Reshaping a helical minibinder against a DUF86 domain-containing protein

A surface crowded with charges is awkward to bind. Each charged group that a binder covers gives up some of its water and needs a partner in return, and where acids and bases sit side by side, a side chain that suits one can repel the next. The target here, a DUF86 domain-containing protein from the Microgenomates group, presents such a surface to the two helices of a 68-residue minibinder.

Target sequence: MKKIPTPYLEDILKSIQLIEAYLEKIDKNKQIFEADTEKQDSIIRRLEIIGEATKRLRTDFTDQFANIPWRKMTGMRDVLIHDYDEVDLELVWNVVIDELPELKRSINKIIAADSSI

Starting binder: SLEELYDEVESADDNVFFAARAVQRMIKKEGNGEIKEKLKELFKELIEEDRKFMDILAIIKDLIDEAQ

Modelled complex:
Amino acid sequence: MKKIPTPYLEDILKSIQLIEAYLEKIDKNKQIFEADTEKQDSIIRRLEIIGEATKRLRTDFTDQFANIPWRKMTGMRDVLIHDYDEVDLELVWNVVIDELPELKRSINKIIAADSSI
Amino acid sequence: SLEELYDEVESADDNVFFAARAVQRMIKKEGNGEIKEKLKELFKELIEEDRKFMDILAIIKDLIDEAQ
């Protein structure tokens, strides 16, 4: 039986949960986010960790869950902190508000399905 | 424990990443010239160090996985 990469999936979940906590501290307010460099750096760092954890996932695992945007996740670091130019904060905000909640749900379903086997 | 080691290394890498971000913001403020070019070189060094830390974290994660 092929082993689910639970440690890497848990890193992704932990990072999403940290991002959610940071967002709650700024009341999910985009304007506060745009002015708070500490929250910006913390959130960007967690997104980088998500991307790196995703890079460690084997292709035969990620092919089983094609609905999850693995390729977008693996490119996260290069999109966010590729170059000395300033990070695209609009992109960061859109990812954390619009995309991470569904990603969290999808990862939780994978872990739950494995325990039922 | 391997989990404690992972947390310590991750914490050290957080600081490397935050330093890279601080340098990145300084590059934006700095006018064209020698200082700006040296800051760009420093940024590249910090990002490379962050990558090395990420590789170490992955090794530790694999060891944790092997111990289960």

Every structure and every effect on binding described here comes from computation, not experiment. Each step changes binder residues in the working design, meaning the best design so far, and is judged against it.

1. The first change is R25M. On helix 1, R25 rests against target T37 and forms a salt bridge with target D41. For this variant, we'd expect binding to be much weaker than the starting design's. Methionine keeps the T37 contact but cannot pair with D41, and binder R21 loses touch with target V87. The missing positive charge is the likely cause, and arginine stays.

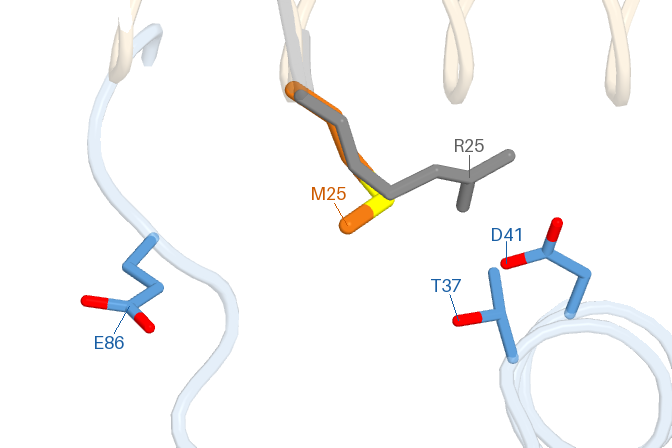
R25M beside target T37, D41 and E86, with the old side chain gray, the new one orange and target residues blue. Only one of the repeated predictions is pictured each time, with dashes for its possible hydrogen bonds; only those that persist from model to model count as bonds in the text.

2. R25A cuts the same arginine, the partner of target T37 and D41, back to a methyl group. Relative to the working design, predicted binding deteriorates sharply. No reliable bound arrangement emerges, so there are no new contacts to read, though alanine plausibly lacks both the reach and the charge needed here.

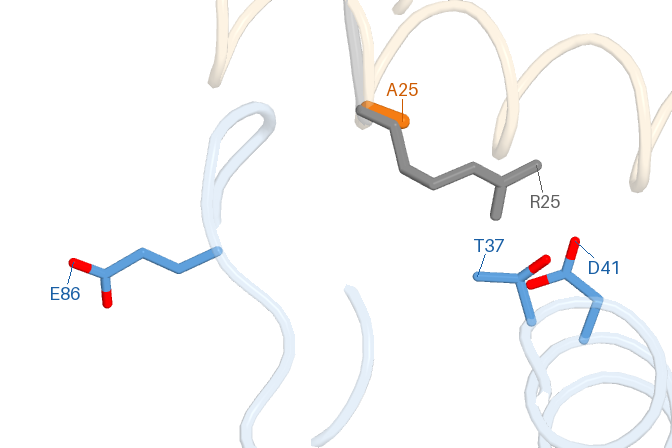
R25A with target T37, D41 and E86.

3. I47D puts an acid on helix 2, where isoleucine lies against target I81 and makes a backbone hydrogen bond to target R77. In the prediction, the binder ends up binding far worse. Its position on the target becomes uncertain. One likely cost is holding a water-loving carboxylate against the hydrocarbon of I81.

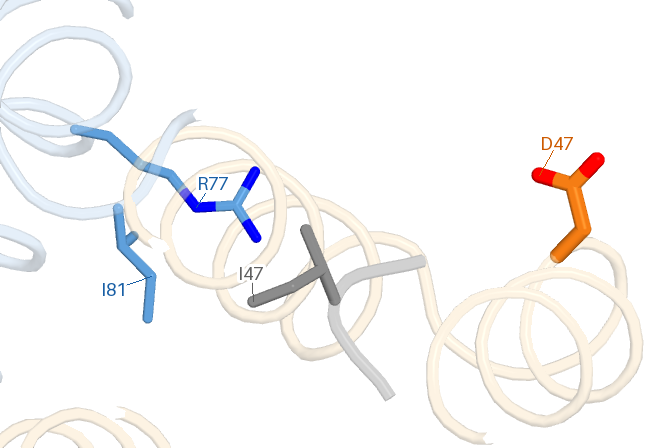
I47D laid onto the earlier design's pose, with target R77 and I81.

4. This step combines D7N, E10K, I47L and D65S. D7 grazes target K14, E10 pairs with target R46, I47 meets target R77 and I81, and D65 engages target K3 and P7. What the set is predicted to do is reduce binding. Leucine preserves the isoleucine's contacts, but N7 has no steady partner, K10 brings a positive charge near R46, and S65 only brushes P7. Binder Y6 also loses its hydrogen bond to target D11. Repulsion and lost salt bridges may both contribute, and the set is dropped.

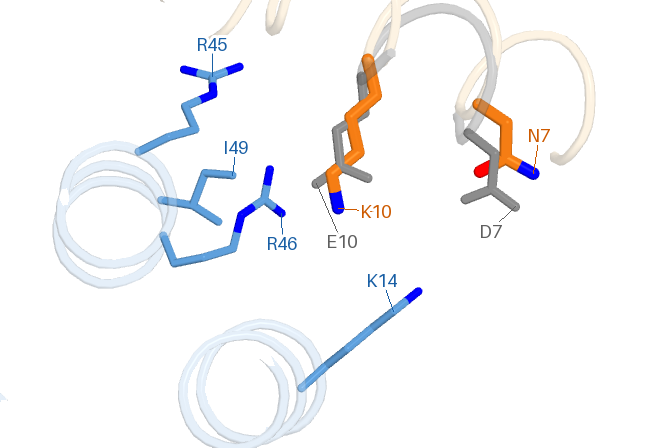
E10K and D7N with target K14, R45, R46 and I49.

5. R51W replaces a helix 2 arginine that sits near another positive charge, target R77. If this change is made, the binder is expected to bind much worse. The variant cannot be placed with confidence, and the original contacts do not explain why. Removing an apparent repulsion is evidently no guarantee of a gain.

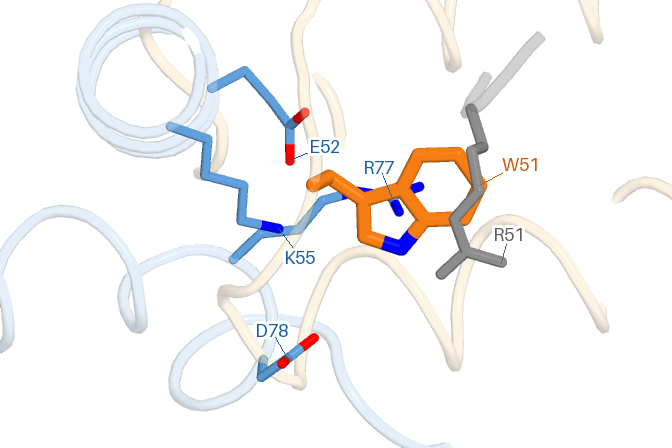
R51W laid onto the earlier design's pose, with target E52, K55, R77 and D78.

6. Y6M, E10A, D14Y and K40L come together. Y6 hydrogen-bonds to target D11, E10 pairs with target R46, D14 pairs with target R45 and R46, and K40 leans on target Y84. For this variant, we'd expect weaker binding. M6 and A10 make no lasting contact, Y14 lies against R45, and L40 still meets Y84. Stripping polar partners from helix 1 probably costs more than the new packing returns.

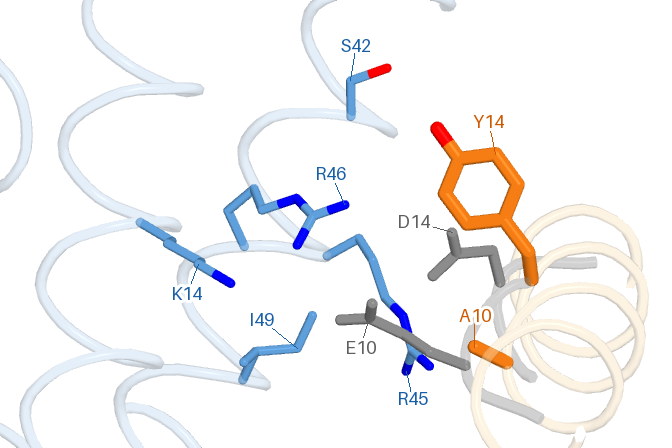
D14Y and E10A with target K14, S42, R45, R46 and I49.

7. R25F puts an aromatic ring where arginine meets target T37 and D41. Relative to the working design, modelled binding deteriorates severely, and no dependable pose is found. Flexible, small and aromatic replacements have now all fared badly, which points to the salt bridge that none can make.

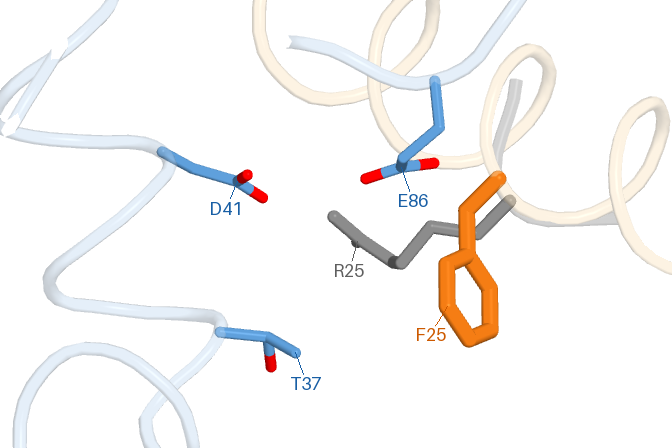
R25F laid onto the earlier design's pose, with target T37, D41 and E86.

8. D13R, D14E, D50E and D55F alter acids that pair with target arginines: D13 with R45, D14 with R45 and R46, D50 with R45 and R77, and D55 with R56. The binder ends up with far worse predicted binding. R13 finds target E48 but sits near the like charge of R45. E14 keeps only R45, E50 loses its salt bridges, and F55 scarcely reaches R56. The arginines seem to need accurately placed partners, though no single change can be blamed.

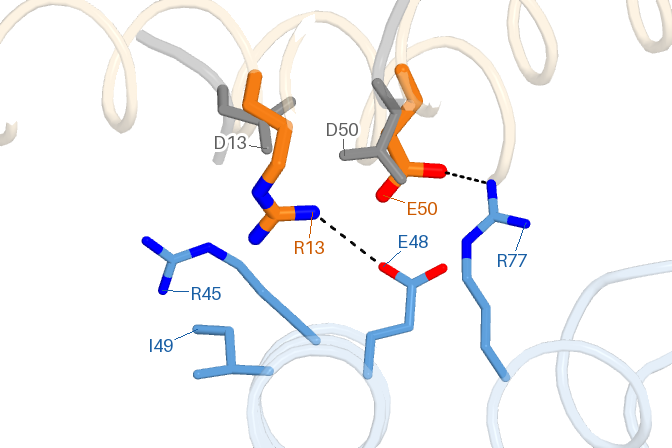
D50E and D13R with target R45, E48, I49 and R77.

9. Next come D14E, K40E, F43M and A58Q. D14 bridges target R45 and R46, K40 touches target Y84, F43 covers target I81, D83 and Y84, and A58 meets target Y8 and R56. Their computed effect is to reduce binding. Q58 gains a hydrogen bond to R56, but E14 pairs only with R46, E40 disengages, and M43 retains only Y84. Thinner packing on that target loop may be part of the cost.

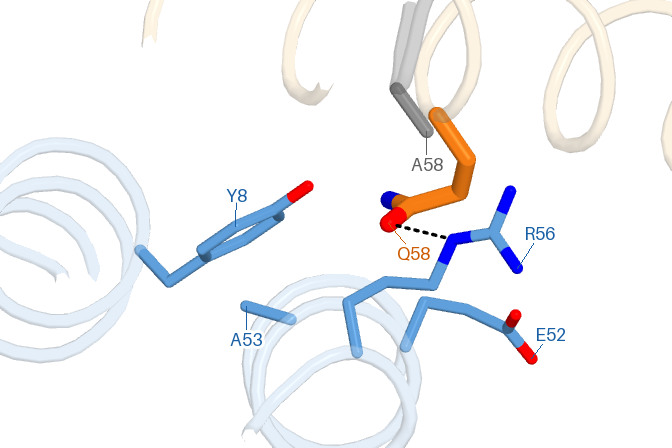
A58Q with target Y8, E52, A53 and R56.

10. R21V shortens a helix 1 arginine that pairs with target D41 and stretches across target I81 and V87. With this change, the binder is predicted to bind far worse. Valine touches only D41, without a salt bridge, and binder F43 slips off I81. Both length and charge probably matter, and the working design is still the starting sequence.

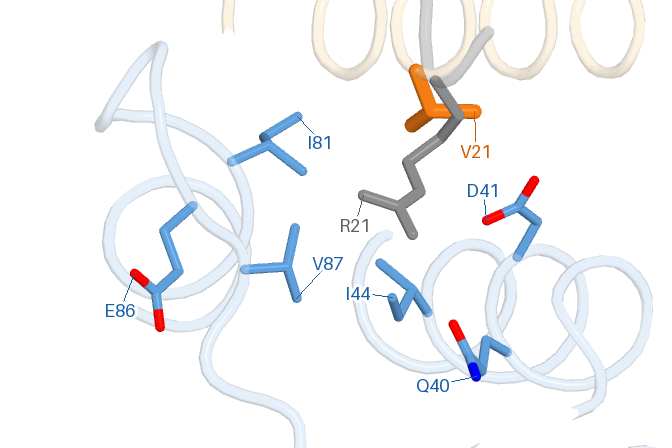
R21V with target Q40, D41, I44, I81, E86 and V87.

11. D14T replaces the helix 1 acid that bridges target R45 and R46. For this variant, we'd expect binding to be stronger than the working design's. Threonine hydrogen-bonds to R45 and nestles against it, while binder E10 picks up a salt bridge to the same arginine. Binder F18 and Q68 also reach target S42 and P7, respectively. A small polar group may be cheaper to bury here while a neighbor supplies the charge. D14T is carried forward.

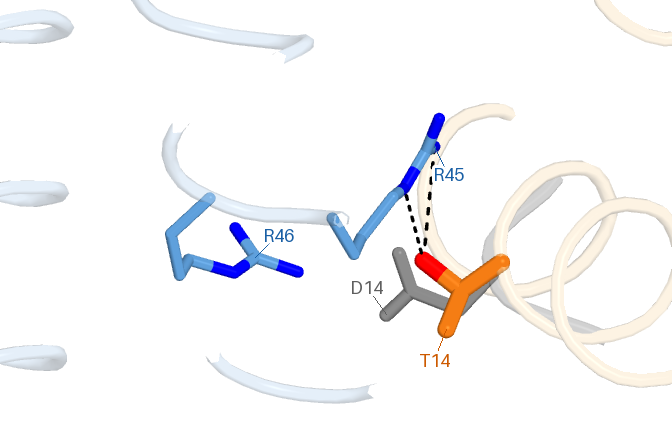
D14T with target R45 and R46.

12. E10N neutralizes that neighbor, which now pairs with target R45 and R46 and touches target I49. Relative to the working design, predicted binding is essentially unchanged. Asparagine hydrogen-bonds to R45, which may make up for the lost salt bridges. With no clear gain, E10 stays.

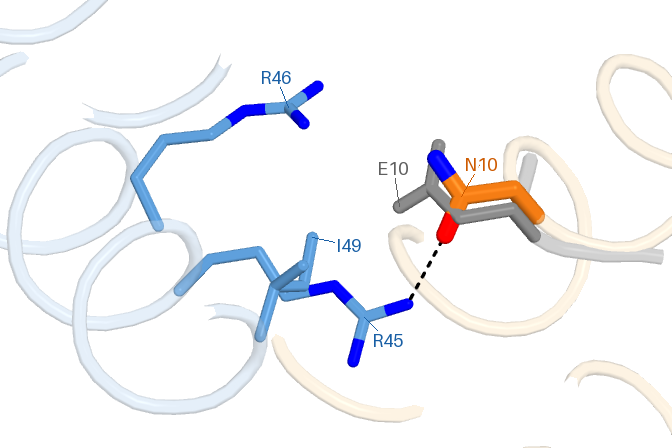
E10N with target R45, R46 and I49.

13. I27T puts a smaller, polar side chain late in helix 1, where isoleucine rests on target Y84. As modelled, the binder ends up binding much worse. Threonine makes no steady contact, and distant binder I64 and Q68 lose target P7. Nonpolar cover for the tyrosine ring appears to help seat the whole binder, so I27 remains.

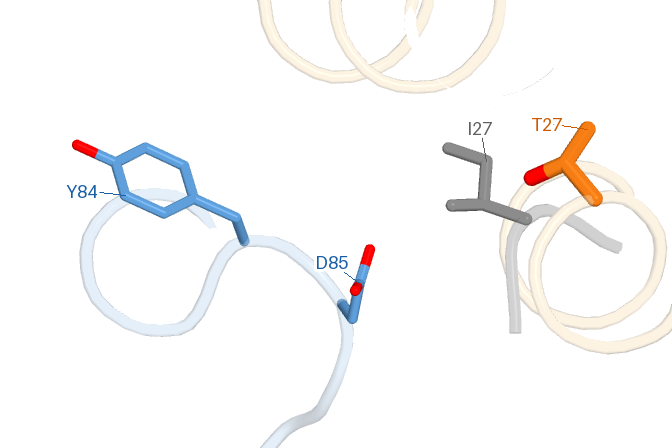
I27T with target Y84 and D85.

14. A20I enlarges a helix 1 alanine that has no regular contact with the target. What it does, in the prediction, is boost binding. Isoleucine only grazes target I81, while binder R51 settles against target R77. Such light contact does not fully explain the gain, though the extra bulk may fill space beside I81. A20I joins the working design.

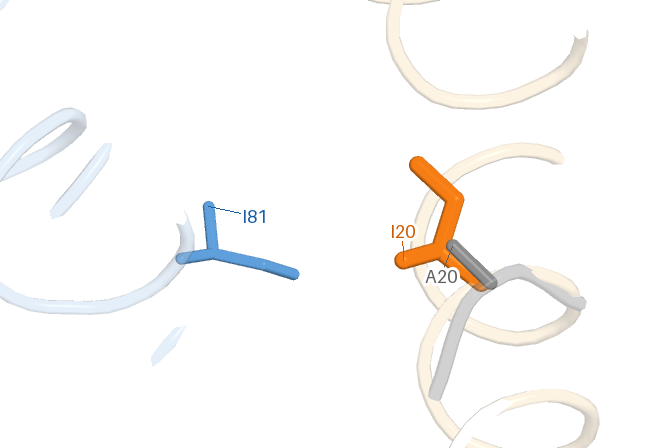
A20I with target I81.

15. This step makes F17Y, F18Y, R21K and D62Q. F17 lies among target D41, I44, R45, E48 and I81. F18 touches target D41, R21 pairs with it and reaches target V87, and D62 hydrogen-bonds to target Y8. If these changes are made, the binder is expected to bind far worse. Both tyrosines gain hydrogen bonds, but Y17 loses I44 and E48, K21 forms no salt bridge, and Q62 merely skims Y8. The new bonds apparently cannot repay those losses, and the set is dropped.

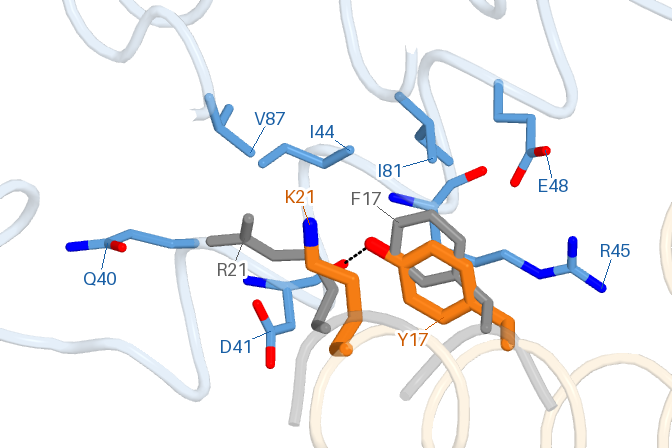
F17Y and R21K with target Q40, D41, I44, R45, E48, I81 and V87.

16. G31K, I47M, K61L and D65Y come together. G31 sits in a loop without a steady partner, and I47 meets target R77 and I81. K61 touches target P7 and Y8 and pairs with target D11, while D65 pairs with target K3 and touches P7. For this variant, we'd expect stronger binding. K31 stays free and M47 keeps the old contacts. L61 fits against P7, Y8 and D11, and Y65 spreads over target K3, P5 and P7, hydrogen-bonding to the K3 backbone. This proline-rich patch may prefer packing to salt bridges, although no change is tested alone. All four are carried forward.

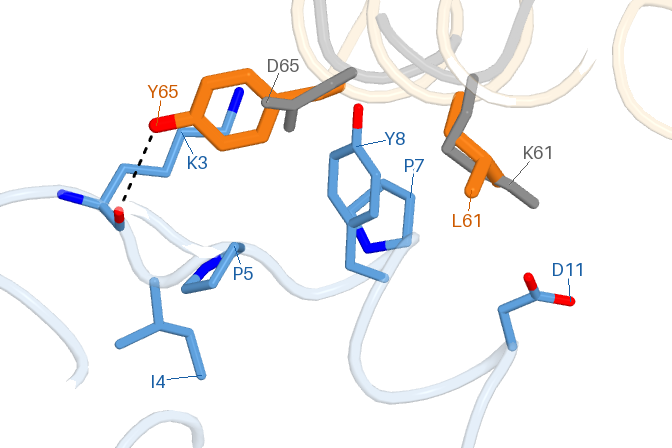
D65Y and K61L with target K3, I4, P5, P7, Y8 and D11.

17. Next are K28H, F43W, M47W and D62I. K28 pairs with target E86, F43 lies on target D83 and Y84, M47 meets target R77 and I81, and D62 hydrogen-bonds to target Y8. Relative to the working design, computed binding deteriorates. Both tryptophans find surfaces to lie on, but the E86 salt bridge and the hydrogen bonds to R77 and Y8 disappear. Added bulk seems a poor trade for these, and none of the changes is kept.

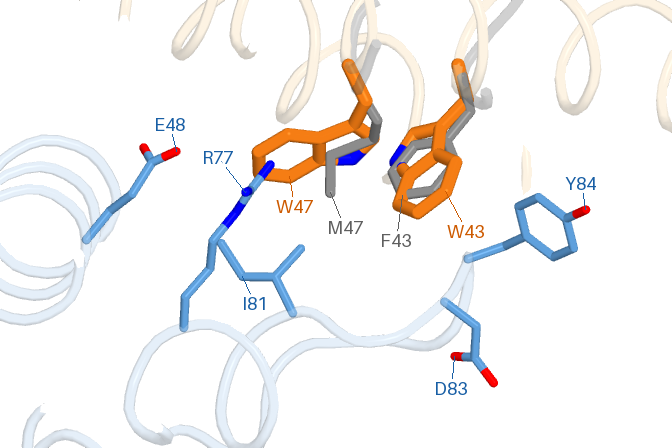
F43W and M47W with target E48, R77, I81, D83 and Y84.

18. D13E lengthens by one carbon an acid that lies against target R45 and pairs with it. The binder ends up with worse predicted binding. Glutamate keeps the salt bridge but approaches the negative charge of target E48, and binder D50 loses its own bridge to R45. The extra reach probably upsets this closely spaced network, so D13 stays.

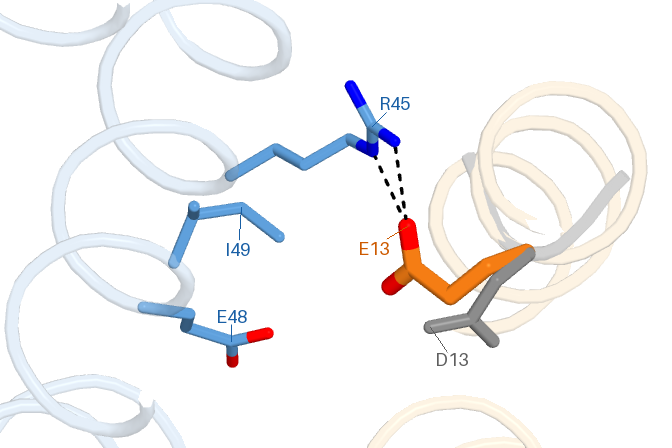
D13E with target R45, E48 and I49.

The best design is the one from step 16, carrying D14T, A20I, G31K, I47M, K61L and D65Y. It is predicted to bind far better than the start, with a confidently modelled interface.

Final binder: SLEELYDEVESADTNVFFAIRAVQRMIKKEKNGEIKEKLKELFKELMEEDRKFMDILAIILDLIYEAQ

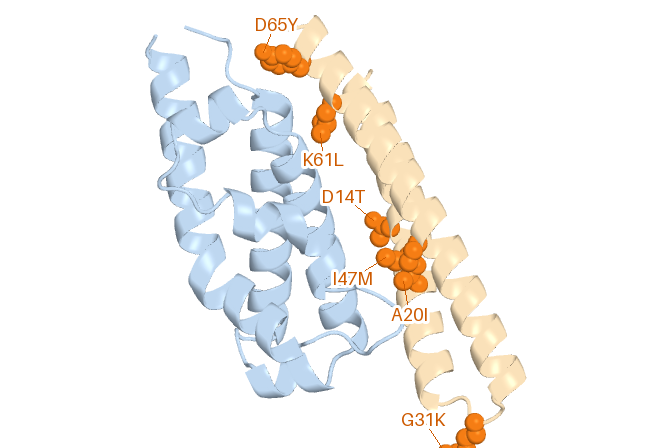
The whole final complex, with the target pale blue, the binder pale orange and side chains that differ from the start as orange spheres.

Against this target, the predictions favor precisely placed charges at the center of the site. Binder positions 21 and 25 do best with arginines facing target D41. Around target R45 and R46, the preference is for a short aspartate at 13 and a threonine at 14, while position 10 accepts glutamate or asparagine. Grouped changes suggest, less firmly, keeping binder F17, D50 and D55.

Toward the edges, the predictions favor nonpolar packing: isoleucines at binder positions 20 and 27 by target I81 and Y84, and a medium-sized hydrophobic side chain at 47. Leucine at 61 and tyrosine at 65 appear to suit the target's proline-rich N-terminal stretch, though they are supported only as part of a set. The predictions argue against nonpolar replacements for binder R21 or R25, a small polar residue at 27, an acid at 47, tryptophan at 51, and a longer acid at 13 that reaches toward target E48.